Mutations in a minibinder designed against a Lactobacillaceae phage protein

A methionine on one of the target's helices offered a flexible, nonpolar surface between a valine and an aspartate. The target was a phage protein from Lactobacillaceae, possibly a single domain of it, and the binder was a helical miniprotein of 79 residues. Nothing here was measured: the structures and all effects on binding were predictions, best read as plausible estimates.

Target sequence: MSDDELLLILKTNLGISSTTRDTYLKPLLKSTRDELVNQKGIPVDDVTSEMFLVDLTAFRYRNRGEGVMPRNLAYRLHNLMIHRQGEQSRAASTDGGGD

Starting binder sequence: DRELEEFVRELRRAAASGDMRGVLYFLLRNMSRLRRLVRRLVREGGFENAARRFRERSRAAGIDEDAIEQVLQVMKFLQ

Here is the predicted structure of the unmutated complex.
């Protein structure tokens, strides 16, 4: 799903119907995606990870980048990272079996 | 209009959860399908006609007005 499409979902989450905030929301969504992909190893490529991206971006918007990540978001992040780590471990075990 | 009826039926199920979360997940899963449906309806009679048909079917299905209006905002972008 494109960032423009995810922006629509994000704006629906925030209750925003205008384009006035797009100059803040677009870069925020992109930077949050880049963090998940490049720093957390989460390719935002399915409904679960896309909804998490939207929810985390909405939190950051509402809080102006301040505050501790809410426990429900931290739990979801942890579960996403564990799921990816499990996939990496299974892939490594399959590869390493031939070693 | 089979595509519109199916979309509305599925939206009703998503909206039945009683909050907007179900609708947001439904839109995420169905954005490409909704885009194709909207563009077809707009080709047939313009956006105002597409919006009217969507509202009529969604109200007949008993979908909450807030969900209808949020989907219409997405449809307006996708046209």
């Amino acid at each position: 799903m494109s960032d423009d499409e995810l922006l629509l979902i994000l704006k629906t989450n925030l209750g925003i119907s205008s384009t006035t905030r797009d100059t803040y929301l677009k870069p925020l969504l992109k930077s949050t995606r880049d963090e998940l992909v490049n720093q957390k190893g989460i390719p935002v490529d399915d409904v679960t990870s896309e909804m998490f991206l939207v929810d985390l971006t909405a939190f950051r918007y509402r809080n102006r980048g301040e505050g501790v990540m809410p426990r429900n978001l931290a739990y979801r992040l942890h579960n996403l990272m564990i799921h990816r780590q499990g996939e990496q471990s299974r892939a490594a075990s399959t590869d390493g079996g031939g070693d | 209009d089979r595509e519109l009826e199916e979309f509305v039926r599925e939206l009703r199920r998503a909206a039945a959860s009683g909050d907007m979360r179900g609708v947001l997940y439904f839109l995420l899963r169905n954005m490409s399908r909704l885009r194709r449906l909207v563009r077809r309806l707009v080709r047939e009679g313009g956006f105002e006609n597409a919006a009217r048909r969507f509202r009529e079917r969604s109200r007949a299905a008993g979908i909450d007005e807030d969900a209808i209006e949020q989907v219409l905002q997405v449809m307006k972008f996708l046209q």

Initially, binder helix 2 lay across the target's Met1, Ile9, Thr12, Asn13, Val47 and Met51, with salt bridges from binder Arg21 to target Asp55 and from binder Arg35 to target Glu5. Helix 4 reached the target's Leu8 and Thr12. All mutations were in the binder, and each step was compared with the baseline, the best design up to that point.

1. L27M, L28Y and M31N together were strongly disfavored by the calculation. All three original helix 2 residues had rested on target Ile9, with Leu28 also covering target Met1 and Met51, and Met31 reaching target Met1 and Glu5. The variant could not be placed reliably. A bulky ring and a polar amide may have suited this largely nonpolar patch poorly, but their effects were not separated.

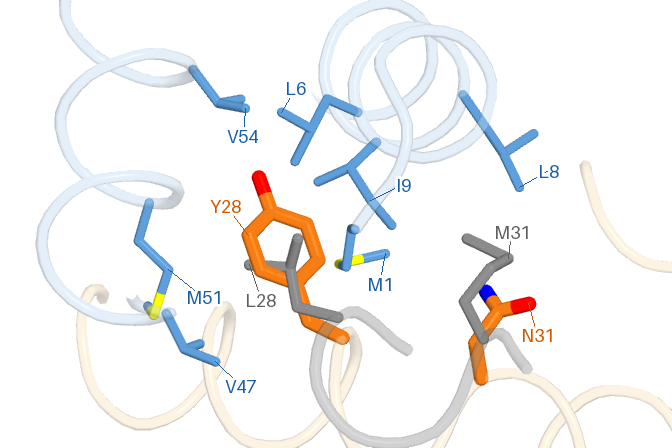
L28Y and M31N near target Met1, Ile9 and Met51, with old side chains in gray, new ones in orange and target residues in blue. Here and below, any dashes link polar atoms that lie close in one sampled model; a bond that most other predictions lack is treated as absent in the text.

2. With R29I, M31K and R35H, the modelled interaction became much weaker. On helix 2, Arg29 had lain against target Val47, Met31 against target Met1, Glu5 and Ile9, and Arg35 had paired with target Glu5. No dependable complex emerged. Mostly neutral histidine would be a poor salt-bridge partner, and lysine brought charge to a nonpolar contact, so several causes were possible.

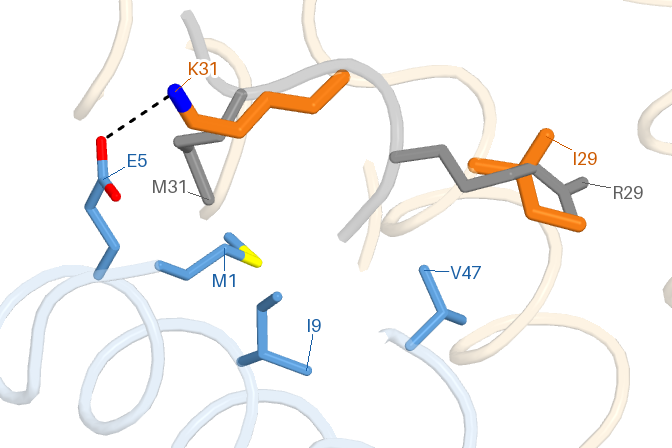
M31K and R29I with target Met1, Glu5, Ile9 and Val47.

3. Y25F was disfavored by the calculation. Tyr25 of helix 2 had packed against target Val47 and Met51, whereas the phenylalanine variant had no well-defined binding position. Only a hydroxyl had been removed, suggesting that this group mattered, although the baseline contacts showed no hydrogen bond to explain why.

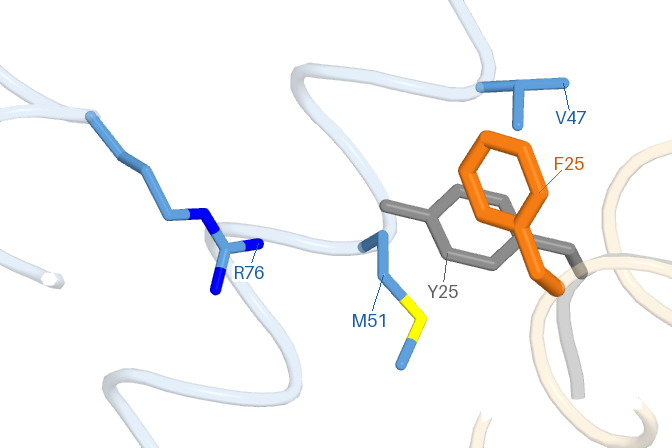
Y25F with target Val47, Met51 and Arg76.

4. G22A made the modelled interaction much weaker. Gly22, in helix 2, had no consistent contact with the target, yet adding a methyl group left the binder's placement uncertain. The contacts offered no explanation.

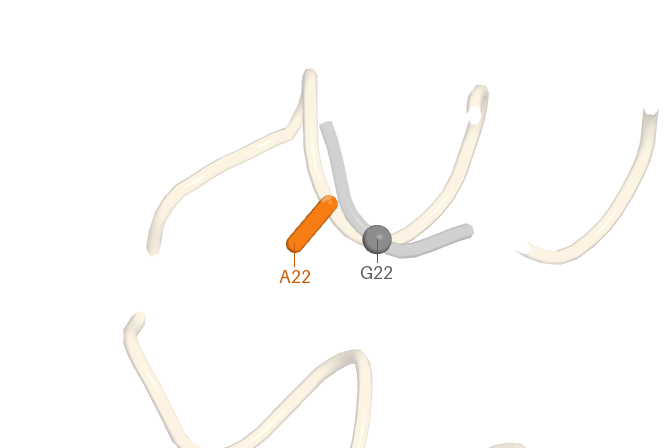
G22A, with no target residue near enough to be drawn.

5. The calculation disfavored S32P. Ser32 also lacked a regular partner on the target, and the variant yielded no trustworthy arrangement. Proline cannot donate a backbone hydrogen bond and may have distorted helix 2 beside the contacting Met31.

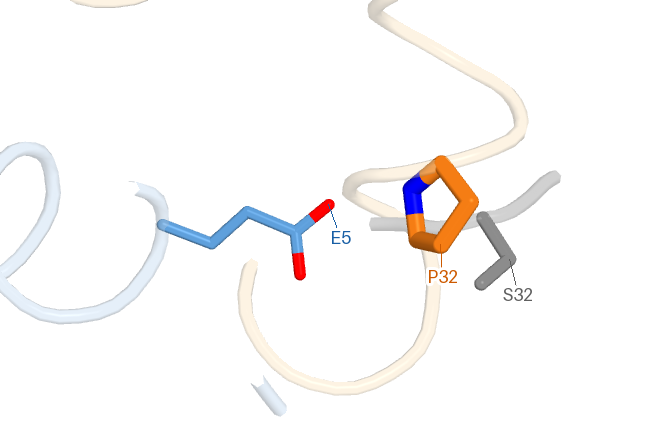
S32P with target Glu5.

6. Q73S made the modelled interaction stronger and entered the baseline. Gln73, on helix 4, had only grazed target Ser17, while the new serine formed a hydrogen bond to that residue's backbone. A short polar side chain apparently suited the target loop, whose backbone offered polar partners. The gain came even though binder Arg21 lost its packing against target Met51.

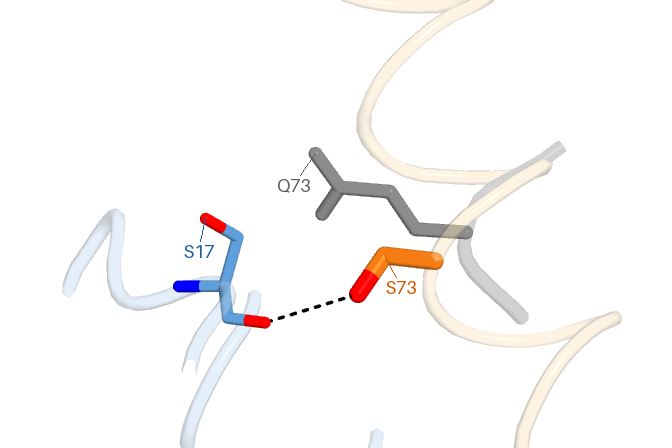
Q73S with target Ser17.

7. L28A was strongly disfavored by the calculation. In the new baseline, Leu28 of helix 2 spanned target Met1, Val47, Glu50 and Met51, but alanine reached only the two methionines. This single mutation suggested that the patch needed a nonpolar side chain large enough to fill it.

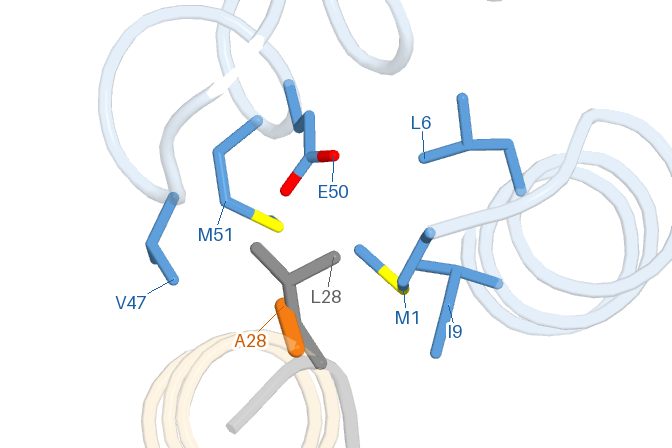
L28A with target Met1, Val47, Glu50 and Met51.

8. Combining M20R, G22E and L24A in helix 2 made the modelled interaction much stronger, and all three were carried forward. Met20 had merely brushed target Thr12, whereas arginine lay along target Asn13 and Gly15. Ala24 kept the leucine's contacts with target Thr12 and Asn13 but not Met51, and Glu22, like glycine, had no lasting contact. Binder Val23 now met target Thr12, and binder Tyr25 packed against and hydrogen-bonded to target Asp55. Binder Arg21 lost its salt bridge, and binder Tyr25 and Arg29 no longer packed against target Val47. The smaller residue at 24 may have let the helix settle differently, but no mutation could be credited alone. Position 22 evidently did not require glycine in this setting.

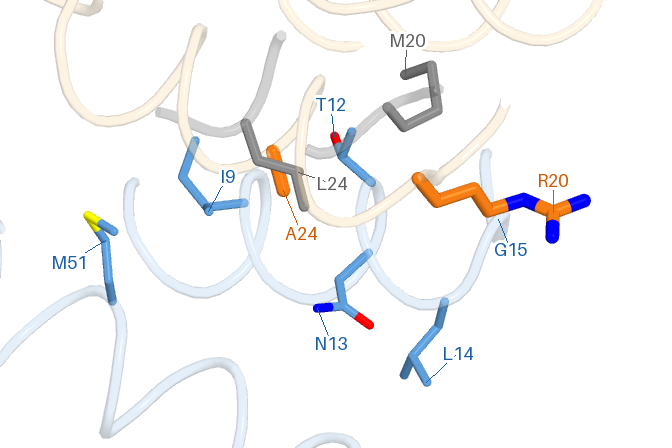
L24A and M20R with target Thr12, Asn13, Gly15 and Met51.

9. The calculation strongly disfavored R21E, Y25W and F77M together. Arg21 had been at the fringe of target Asn13 and Asp55, Tyr25 against target Met51 and Asp55, and Phe77 of helix 4 against target Asp4 and Leu8. The variant's position was unresolved. Glutamate could have been repelled by Asp55, and tryptophan lacked the hydroxyl suited to bonding with it.

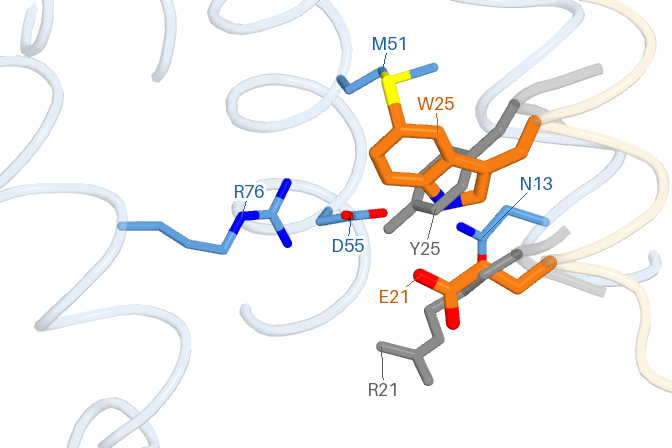
Y25W and R21E with target Asn13, Met51, Asp55 and Arg76.

10. R29A left the modelled interaction much weaker. Arg29 of helix 2 had only skimmed target Val47 and Met51, and alanine still skimmed Val47. Elsewhere, binder Leu27 lost target Thr12 and binder Met31 lost target Glu5. So small a local change hardly explained the result; arginine may have helped position the helix or complemented the acidic target surface.

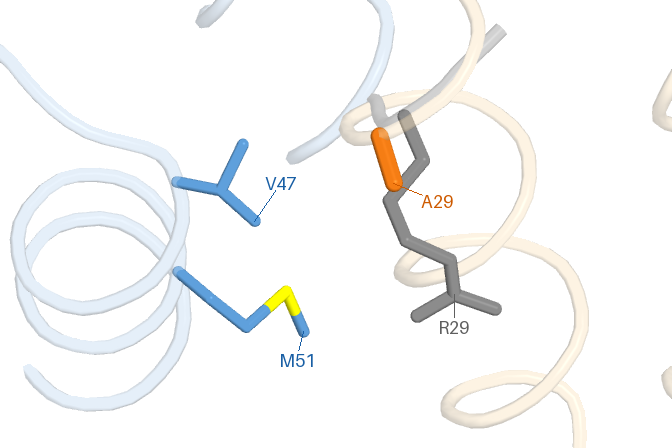
R29A with target Val47 and Met51.

11. After R20P, the modelled interaction was weaker. Arg20 had rested on target Asn13 and Gly15, while proline made only glancing contact with these and Thr12. A long side chain seemed useful for reaching the place where this target helix gave way to a loop, though proline could also have altered the binder backbone.

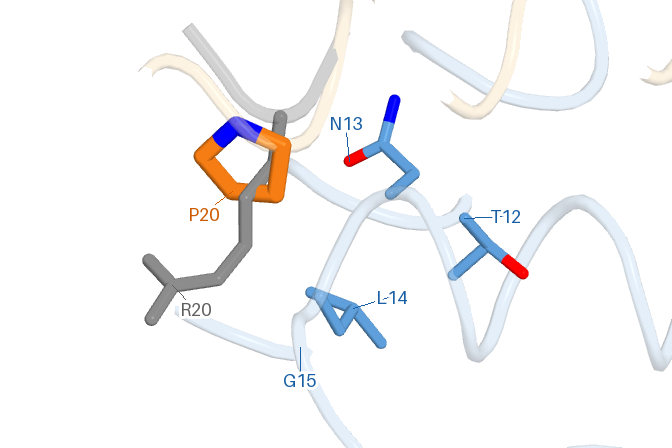
R20P with target Thr12, Asn13 and Gly15.

12. L27I, R29M and M31Y, all in helix 2, were strongly disfavored as a set. Ile27 contacted target Ile9 in place of Thr12, Met29 pressed on target Val47 where arginine had hardly reached, and Tyr31 kept target Met1 and Glu5 but lost Ile9. Binder Val23 and Ala24 also left target Thr12, and binder Gln70 lost its hydrogen bond to the backbone of target Ile16. The new packing apparently did not make up for the losses around Thr12.

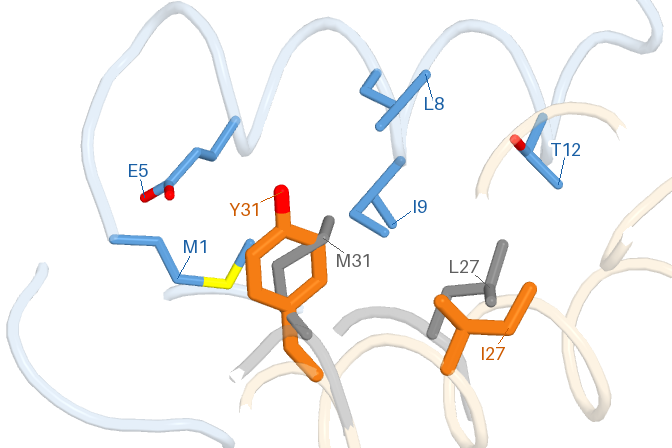
M31Y and L27I with target Met1, Glu5, Ile9 and Thr12.

13. L28A, applied to the baseline from step 8, again made the modelled interaction much weaker. Leucine had contacted target Met1, Ile9, Val47, Glu50 and Met51, of which alanine retained Ile9 and Met51. Binder Tyr25 stopped packing against target Asp55, and binder Met31 against target Met1. New contacts from binder Arg21 to target Asp55 and binder Ser73 to target Ser17 did not compensate, supporting the reading in step 7.

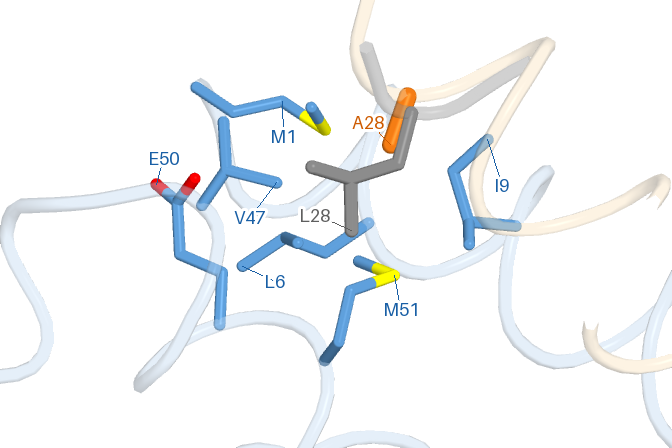
L28A with target Met1, Ile9, Val47, Glu50 and Met51.

14. F77A was favored by the calculation and joined the baseline. On helix 4, phenylalanine had touched target Asp4 and Leu8, while alanine touched only Leu8. Packing appeared between binder Leu78 and target Leu8, binder Ser73 and target Ser17, and binder Arg29 and target Met51. Removing the ring may have allowed a closer fit, so that a smaller residue helped its neighbours reach the target.

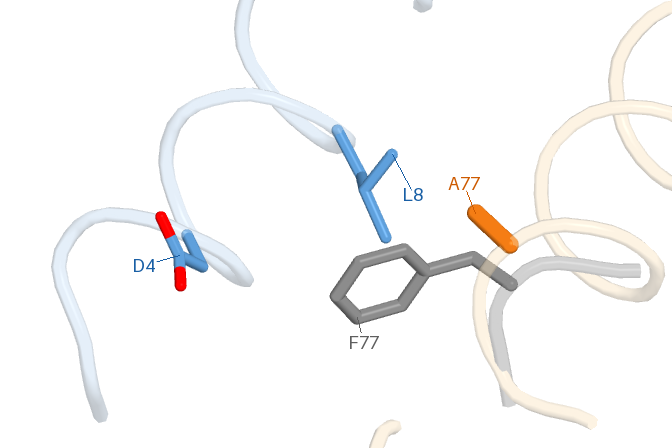
F77A with target Asp4 and Leu8.

15. Y25A, L28G and L78M together made the modelled interaction weaker. Ala25 lost the tyrosine's bond to target Asp55 and scarcely reached Met51, Gly28 only brushed the patch leucine had filled, and Met78 of helix 4 loosened the contact with target Leu8. Binder Val23, Leu27 and Arg29 also lost packing. Binder Arg20 gained a hydrogen bond to the backbone of target Thr12, and binder Arg21 met target Asn13 but approached the like-charged target Arg62. Reduced nonpolar contact was a plausible cause.

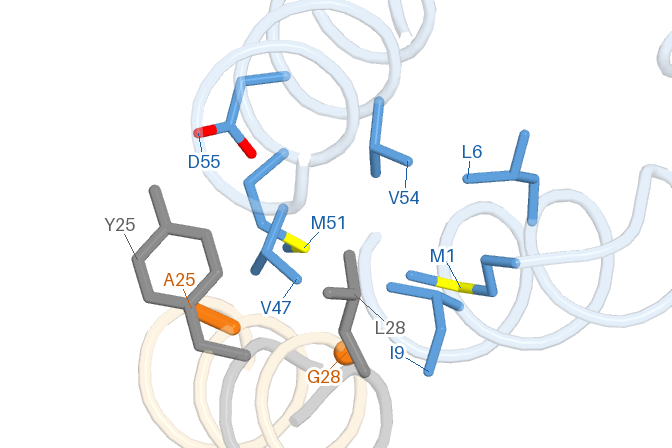
L28G and Y25A with target Met1, Ile9, Val47, Met51 and Asp55.

16. The combination of R20P, Y25N and M31E was strongly disfavored by the calculation. It replaced the helix 2 side chains that had met target Asn13 and Gly15, Met51 and Asp55, and Met1, Glu5 and Ile9, respectively. No reliable binding mode was found. R20P had already been disfavored alone; in addition, asparagine lacked tyrosine's reach, and glutamate risked repulsion from target Glu5.

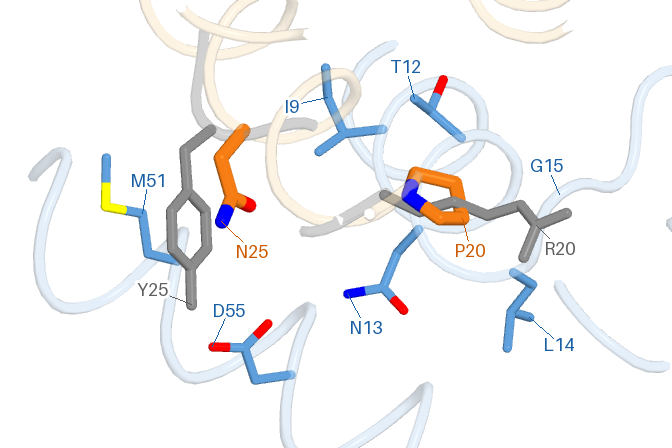
Y25N and R20P, overlaid on the baseline pose, with target Asn13, Gly15, Met51 and Asp55.

17. With R29E, the modelled interaction grew much weaker. Arginine had packed against target Met51, while glutamate lay against Val47. Binder Arg20 gained a bond to the backbone of target Thr12 but left Gly15, and binder Val23 and Ala24 lost Thr12. Since neutral alanine had also been disfavored here, losing the arginine seemed a likelier shared cause than charge repulsion alone.

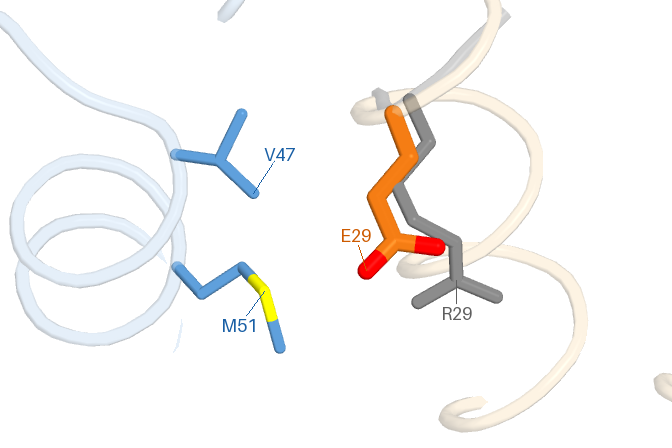
R29E with target Val47 and Met51.

18. The calculation strongly disfavored Y25M, L27D and Q70W in combination. Tyr25 had bonded to target Asp55, Leu27 had rested on target Thr12, and Gln70 of helix 4 had contacted target Thr12 and Gly15 while bonding to the Ile16 backbone. The variant could not be located with confidence. The set threatened both hydrogen bonds and put a charge at a packing position, any of which might have contributed.

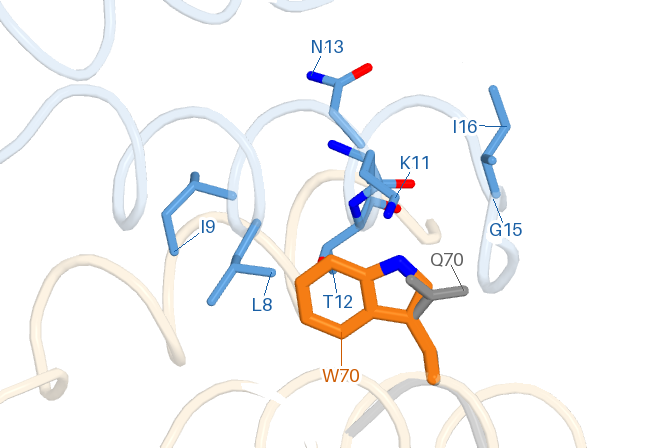
Q70W, overlaid on the baseline pose, with target Thr12, Gly15 and Ile16.

19. M31F, S73I and L78F produced a much weaker modelled interaction. Phe31 added target Leu8 to the methionine's contacts, and Ile73 extended beyond target Ser17 to Lys11, Thr12, Gly15 and Ile16, but Phe78 lost the leucine's hold on Leu8. Elsewhere, binder Arg29 gained target Val47, and binder Arg20, Val23 and Ala24 changed as in step 17. The bulkier residues may have gained their contacts by displacing helix 2 from Thr12.

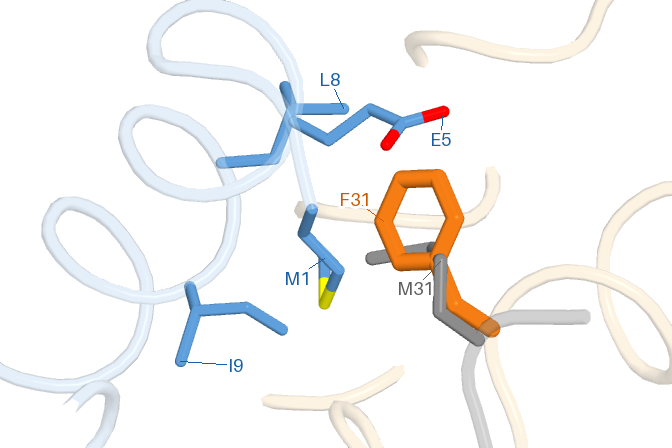
M31F with target Met1, Glu5, Leu8 and Ile9.

The best design overall came from step 14 and carried M20R, G22E, L24A, Q73S and F77A. The calculation favored it strongly over the starting binder and placed its interface with confidence.

Final binder sequence: DRELEEFVRELRRAAASGDRREVAYFLLRNMSRLRRLVRRLVREGGFENAARRFRERSRAAGIDEDAIEQVLSVMKALQ

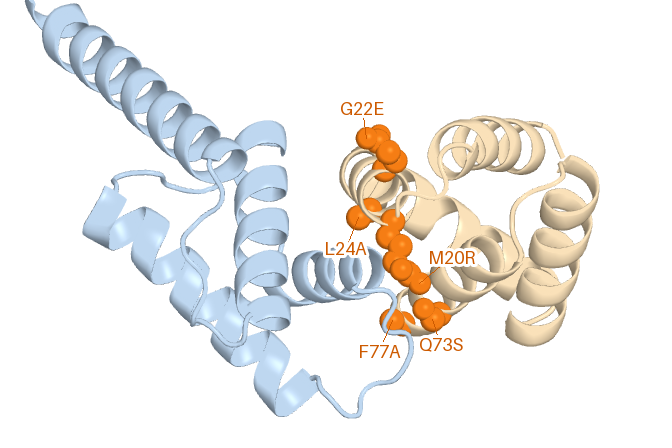
The final complex, with the target in pale blue, the binder in pale orange and side chains differing from the start as orange spheres.

On helix 2, the predictions favored leucine at binder position 28 to fill the patch around target Met1, Ile9, Val47 and Met51, tyrosine at 25 to cover target Met51 and bond to Asp55, and arginine at 20 and 29. Binder Val23, Ala24 and Leu27 gathered around target Thr12, while binder Met31 covered target Met1 and Ile9 and binder Arg35 paired with target Glu5; these positions were not tested singly.

On helix 4, the predictions favored small side chains at 73 and 77: serine beside target Ser17 and alanine beside target Leu8. Binder Val74 and Leu78 completed the nonpolar contact with Leu8, and binder Gln70 bonded to the target loop's backbone. The calculation disfavored shrinking Leu28, removing the hydroxyl of Tyr25, replacing Arg29, placing proline at 20 or 32, and combinations that added contacts while pulling helix 2 away from target Thr12.